The target is a NIF system FeS cluster assembly NifU C-terminal domain-containing protein from Leptospirillum: MDEIFEEPDTDGSDFIESFYVSLSQIMDPIRCELILSGGDVRLAGVAADGRVIVRLMGSFTRSCEEKREVVSRIEGYLKERDNRVTAVLPVCPRPEETL

The starting design is a minibinder of 87 residues: SPMEKNLRRIFKRIEKAVEAAEKPPNGPYTLMFLFEFPSGNLVGLQLNINDSKSPPGFFSIEDAKEAVRMAAREGRIELWKIKLLKQ

Modelled complex:
Amino acid sequence: MDEIFEEPDTDGSDFIESFYVSLSQIMDPIRCELILSGGDVRLAGVAADGRVIVRLMGSFTRSCEEKREVVSRIEGYLKERDNRVTAVLPVCPRPEETL
Amino acid sequence: SPMEKNLRRIFKRIEKAVEAAEKPPNGPYTLMFLFEFPSGNLVGLQLNINDSKSPPGFFSIEDAKEAVRMAAREGRIELWKIKLLKQ
């Protein structure tokens, strides 16, 4: 190691950025399909352990069951296309679903 | 409390970054906030700034703050860096 930069972990940052870019491209077809159905999905975060955090929008957010089905479908789709994906999680519970 | 002070510092940094990103005539931008969560896991949370295709109901600064607050219940969280990403 010739030089030390002020950032604590450059390799971790590169991994996270690469992961985000890959998933953004992979998610475009899913987003098109969901938009036609009156919803949408956006990346909210990615983690080094392979968890992908998404936010669901529109018609799918009315029912916990529909949310789970859509999340499960997204998870299967992403796992097939990027082997770094371990799980897809919705963003933290909305006030309407929790305290 | 020490936890509350740390969270306020993190939230102010997030607010400043969003405010700065909204100023340029350029856009839209994606801001990535790279955190170390209490487990040691690295997590990038992303906000879309000045994106006319992203309605206000999408992942917001308040959603990011709540995610950070919930993670902080498990222990100390650190914000390593803030980066602009192209969409």

The site combines the edge of a target strand, around Arg42 to Ala47, with a helix bearing Ile16, Glu17 and Tyr20. The binder's second strand pairs with that edge through the backbones of Leu42, Gly44 and Gln46. Its first and third strands lie against the helix, and a binder loop reaches target Arg42 and Arg55.

All structures and outcomes here are computed predictions, and none comes from an experiment. Mutations always refer to binder residues.

## Trial 1: Gln46 to Arg

The binder is modified through Gln46 to Arg, and its predicted affinity falls. Gln46 rests against target Tyr20 and hydrogen-bonds to the target backbone at Ala44 and Gly45. The variant cannot be placed reliably, so its contacts are unknown, but a long, charged side chain may suit this partly nonpolar spot poorly. Gln46 stays.

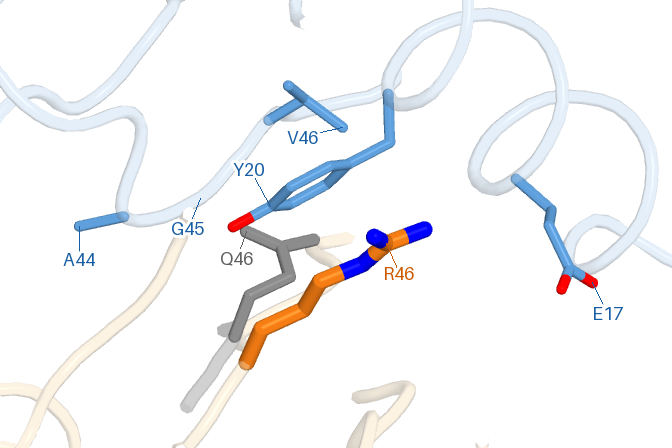
Gln46 to Arg near target Tyr20, Ala44 and Gly45, with the old side chain gray, the new one orange and target residues blue. The close-ups each come from a single predicted structure, whose polar contacts are dashed; the text goes by what most predictions agree on, which may be fewer bonds.

## Trial 2: Pro56 to His

Applied to the best design so far, Pro56 to His is predicted to be binding-neutral. The loop proline has no lasting contact, whereas histidine nestles against target Ser24, Met27 and Leu43 and bonds to the backbones of Ser24 and Leu43. The pose shifts, and losses elsewhere, including the bond from binder Gln46 to target Gly45, may offset the gains. The mutation is set aside.

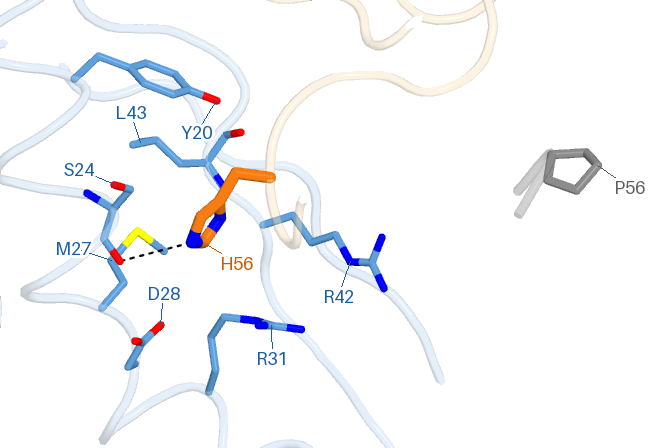
Pro56 to His near target Ser24, Met27 and Leu43, with the old binder laid onto the new pose.

## Trial 3: Leu45 to Gly and Leu85 to Phe

With Leu45 to Gly and Leu85 to Phe, the binder is expected to bind less avidly. Leu45, in the pairing strand, only grazes the target, while Leu85, in the third strand, lies against target Glu17 and Tyr20. No dependable pose emerges for the variant. Glycine may loosen the pairing strand, although the two effects cannot be separated here. Neither mutation is kept.

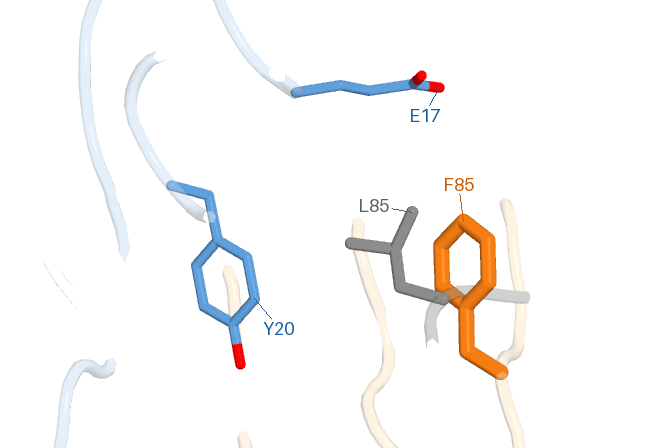
Leu85 to Phe near target Glu17 and Tyr20, with the variant laid onto the earlier design's pose.

## Trial 4: Trp80 to Val

The binder is altered through Trp80 to Val, and its computed affinity holds steady. The third-strand tryptophan leans on target Asp9, while the smaller valine finds no regular partner. That contact seems dispensable, or is balanced by new ones from binder Leu31 to target Phe5 and binder Lys81 to target Pro8. Trp80 stays.

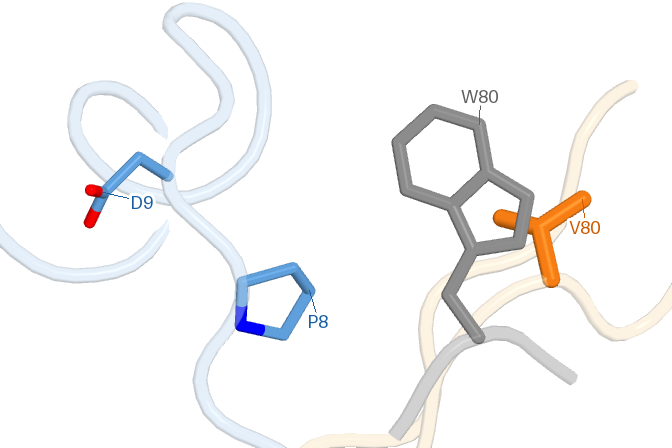
Trp80 to Val beside target Pro8 and Asp9.

## Trial 5: Phe59 to Glu

Applied to the best design so far, Phe59 to Glu disfavors predicted binding. The loop phenylalanine covers target Ala44 and Val91, and the variant's placement is uncertain. A carboxylate is probably a poor substitute against these nonpolar side chains, since it would shed water without gaining a partner. Phe59 stays.

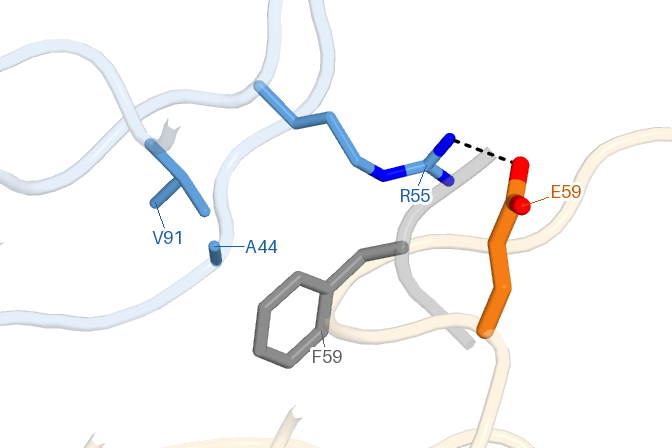
Phe59 to Glu near target Ala44, Arg55 and Val91.

## Trial 6: Leu34 to Phe

With Leu34 to Phe, the binder is expected to bind much as before. This first-strand leucine touches target Ser13 and Ile16, and the ring extends to Glu17 as well. Binder Met32 meanwhile trades target Ile16 and Glu17 for Tyr20, suggesting that contact along the helix is mostly redistributed. Leu34 stays.

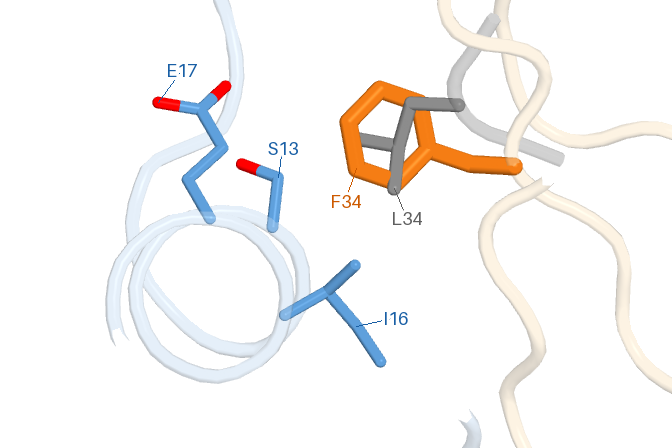
Leu34 to Phe against target Ser13, Ile16 and Glu17.

## Trial 7: Gln46 to Phe and Leu85 to Met

The binder is modified through Gln46 to Phe and Leu85 to Met, and its predicted affinity rises sharply. Phe46 retains the backbone bond to target Ala44 and fits against target Ile16, Tyr20 and Gly45. Met85 only brushes target Tyr20 and Val21, making less contact than leucine does.

A nonpolar ring filling the space between the target's helix and strand is a plausible cause, but neither mutation is tested alone. Both are carried forward in the best design so far.

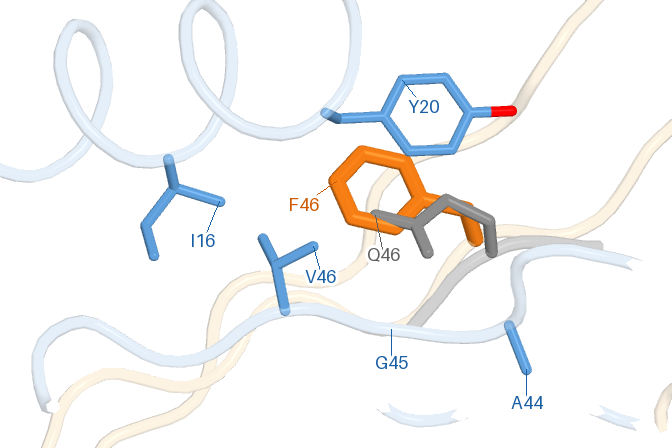
Gln46 to Phe among target Ile16, Tyr20, Ala44 and Gly45.

## Trial 8: Lys53 to Gln

Applied to the best design so far, Lys53 to Gln is neutral for modelled binding. In this design the loop lysine only skims target Arg42, while glutamine hydrogen-bonds to it through the binder's backbone. Such a bond needs no particular side chain, which may explain the indifference. Lys53 stays.

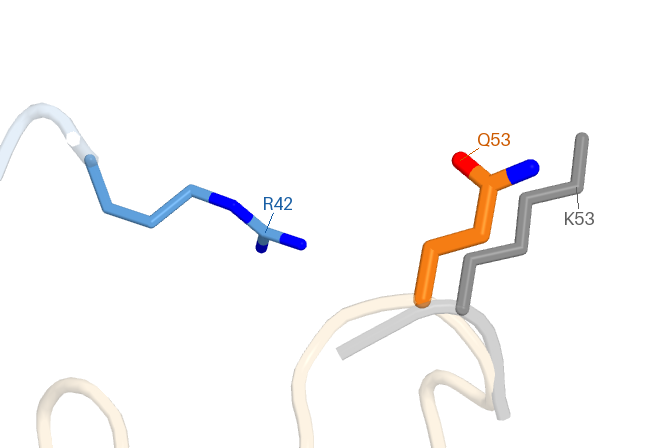
Lys53 to Gln beside target Arg42.

## Trial 9: Phe46 to Ile

With Phe46 to Ile, the binder is predicted to bind about as avidly as before. In a shifted pose, isoleucine keeps the backbone bond and meets target Tyr20, Leu43, Ala44 and Gly45. It loses target Ile16, which binder Met32 picks up. A different hydrophobic shape can apparently serve here when its neighbors adjust. Phe46 stays.

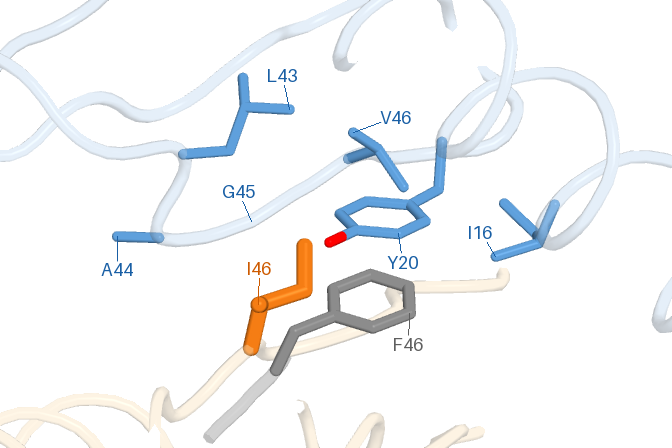
Phe46 to Ile among target Ile16, Tyr20, Leu43 and Ala44.

## Trial 10: Gly44 to Pro and Trp80 to Val

The binder is changed through Gly44 to Pro and Trp80 to Val, and its computed affinity falls steeply. Gly44 pairs with the backbone of target Val46, while Trp80 has no stable contact in this design. The variant has no trustworthy pose. Proline is the likelier cause, since it lacks the amide hydrogen used in strand pairing and Val80 alone is neutral in trial 4. Both mutations are dropped.

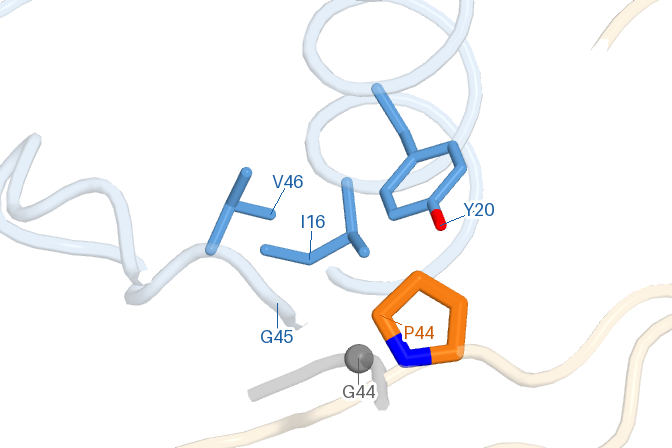
Gly44 to Pro near target Ile16, Tyr20, Gly45 and Val46.

## Trial 11: Pro56 to His

Applied to the best design so far, which now carries Phe46 and Met85, Pro56 to His favors predicted binding. Proline just reaches target Met57. Histidine again settles against target Ser24, Met27 and Leu43, its polar ring suited to bonding with the backbone there. As the pose shifts, binder Gly57 gains hydrogen bonds to target Tyr20 and Leu43.

Histidine makes the same contacts in trial 2 to no net effect, so its value seems to depend on the rest of the binder. Perhaps the shift costs less with no Gln46 bond to break. His56 is carried forward.

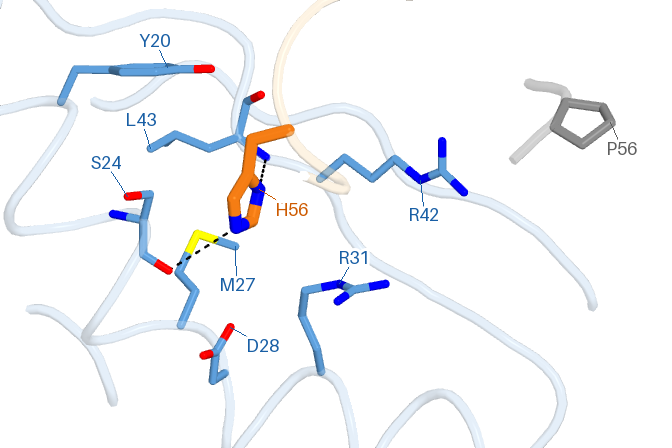
Pro56 to His near target Tyr20, Ser24, Met27 and Leu43, with the old binder laid onto the new pose.

## Trial 12: Phe59 to Ser

With Phe59 to Ser, the binder is expected to bind just as before. In the current pose Phe59 has left target Ala44 and only grazes target Arg42, and serine is similarly marginal at target Arg55. The ring's diminished role may explain the contrast with trial 5, though serine also lacks glutamate's charge. Phe59 stays.

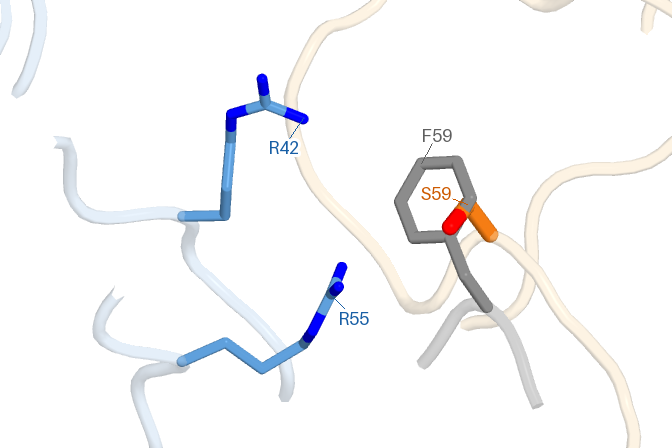
Phe59 to Ser near target Arg42 and Arg55.

## Trial 13: Gly44 to Val

The binder is modified through Gly44 to Val, and its predicted affinity drops greatly. The backbone bond to target Val46 survives, but the new side chain presses on target Ile16. The pose moves, binder Leu34 and Phe46 lose that residue, and binder Asp63 nears the like charge of target Glu97. Valine probably acts as a wedge where glycine allows a close approach. Gly44 stays.

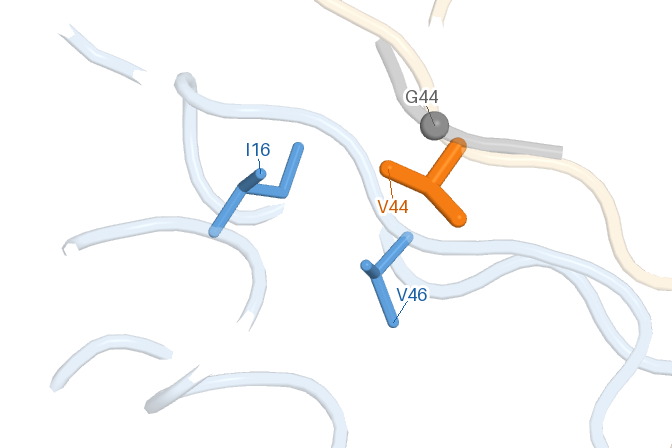
Gly44 to Val beside target Ile16 and Val46.

## Trial 14: Leu45 to Val and Phe46 to Leu

Applied together to the best design so far, Leu45 to Val and Phe46 to Leu disfavor modelled binding. Position 45 remains at the margin of the interface. Leu46 touches target Tyr20, Leu43 and Ala44 but misses Ile16, and binder Gly57 loses its bond to target Tyr20. Isoleucine gives up the same Ile16 contact without penalty in trial 9, so the cause is unresolved. Neither mutation is kept.

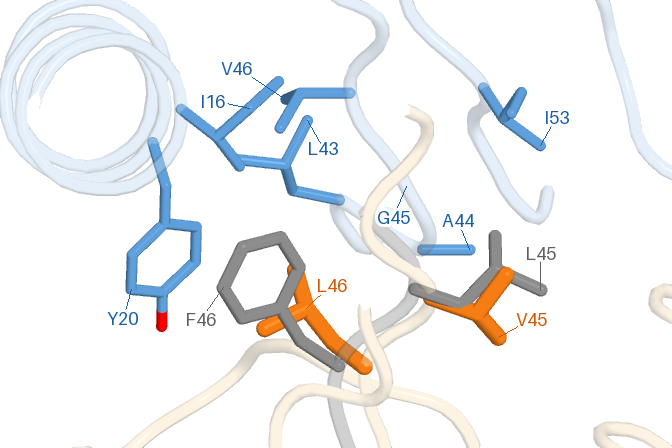
Phe46 to Leu and Leu45 to Val near target Ile16, Tyr20, Ala44 and Ile53.

## Trial 15: Leu45 to Asp

With Leu45 to Asp, the binder is predicted to bind far less avidly. Both side chains make only faint contact with target Ala44 and Gly45, and leucine also skims target Ile53. The pose shifts and binder Phe46 leaves target Ile16, but the contacts hardly explain so large an effect. Aspartate, charged and ill suited to strands, may unsettle the pairing strand. Leu45 stays.

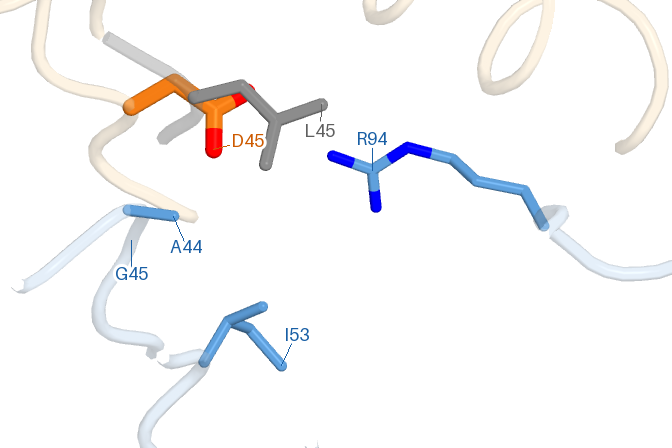
Leu45 to Asp near target Ala44, Gly45, Ile53 and Arg94.

## Trial 16: Gly44 to Tyr and His56 to Arg

The binder is altered through Gly44 to Tyr and His56 to Arg, and its computed affinity falls sharply. Gly44 pairs with target Val46 and His56 sits against target Ser24, Met27 and Leu43, but the variant cannot be positioned with confidence. Tyrosine plausibly crowds the strand pairing, and arginine may not fit where histidine does. Their shares are unknown, and both are dropped.

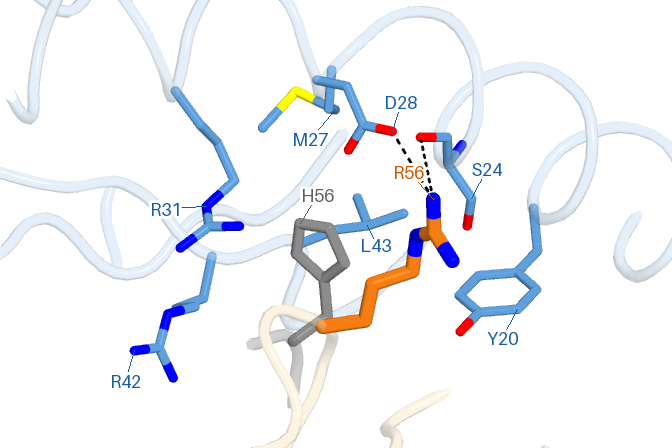
His56 to Arg near target Ser24, Met27, Arg31 and Leu43.

## Trial 17: Met85 to Phe

Applied to the best design so far, Met85 to Phe leaves predicted binding about level. Methionine now rests on target Glu17, and the ring spreads to target Tyr20 and Val21 too. Binder Lys83 loses its salt bridge to target Asp14, which may cancel any benefit from the wider contact. Met85 stays.

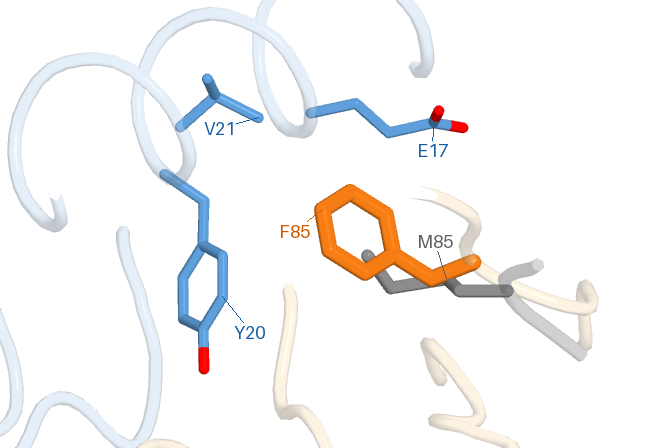
Met85 to Phe against target Glu17, Tyr20 and Val21.

## Trial 18: Ala71 to Leu

With Ala71 to Leu, the binder is expected to bind more avidly. Alanine, in the binder's second helix, makes no consistent contact, and leucine only lightly touches target Ile53. The benefit may be indirect, since binder Met70 now meets target Val91 and binder Leu42 meets target Ile16, extending the nonpolar contact. Leu71 is carried forward.

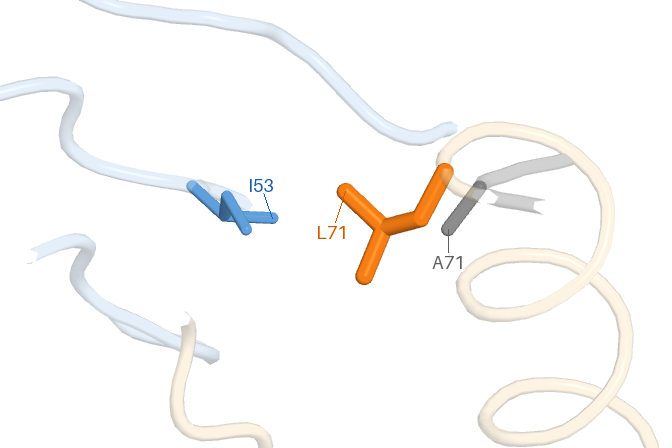
Ala71 to Leu beside target Ile53.

## The best design and what the target wants

The best design overall combines Gln46 to Phe, Pro56 to His, Ala71 to Leu and Leu85 to Met. Its interface is modelled with confidence, and it is predicted to bind far better than the start.

Its sequence is: SPMEKNLRRIFKRIEKAVEAAEKPPNGPYTLMFLFEFPSGNLVGLFLNINDSKSPHGFFSIEDAKEAVRMLAREGRIELWKIKLMKQ

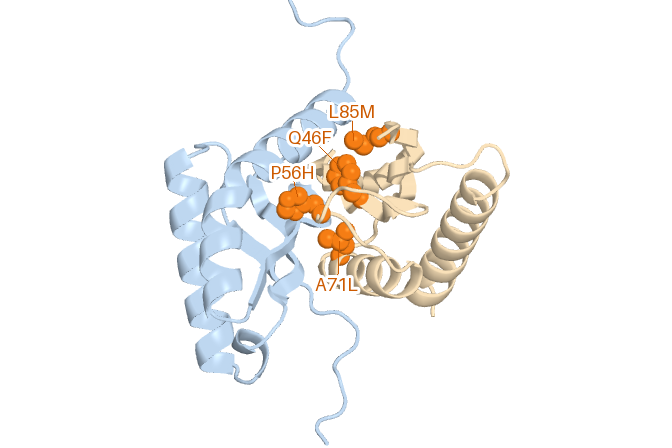
The whole final complex, with the target pale blue, the binder pale orange and side chains that differ from the start as orange spheres.

The predictions favor a binder strand that pairs closely with the target through the backbone at positions 42, 44 and 46. They prefer glycine at 44, leucine at 45 despite its faint contacts, and a sizeable hydrophobic residue such as phenylalanine or isoleucine at 46, against target Tyr20. With Phe46 and Met85 present, they favor histidine at 56, bridging the target's helix and strand, and then leucine at 71, near target Ile53.

Around this core, binder Glu74, Lys81 and Lys83 form salt bridges whose worth is untested. Binder positions 34, 53, 80 and 85 tolerate the single substitutions tried, and added contact there brings no predicted gain. The predictions argue against bulk or proline at 44, aspartate at 45, arginine at 46, and glutamate at 59 while that position faces nonpolar target residues.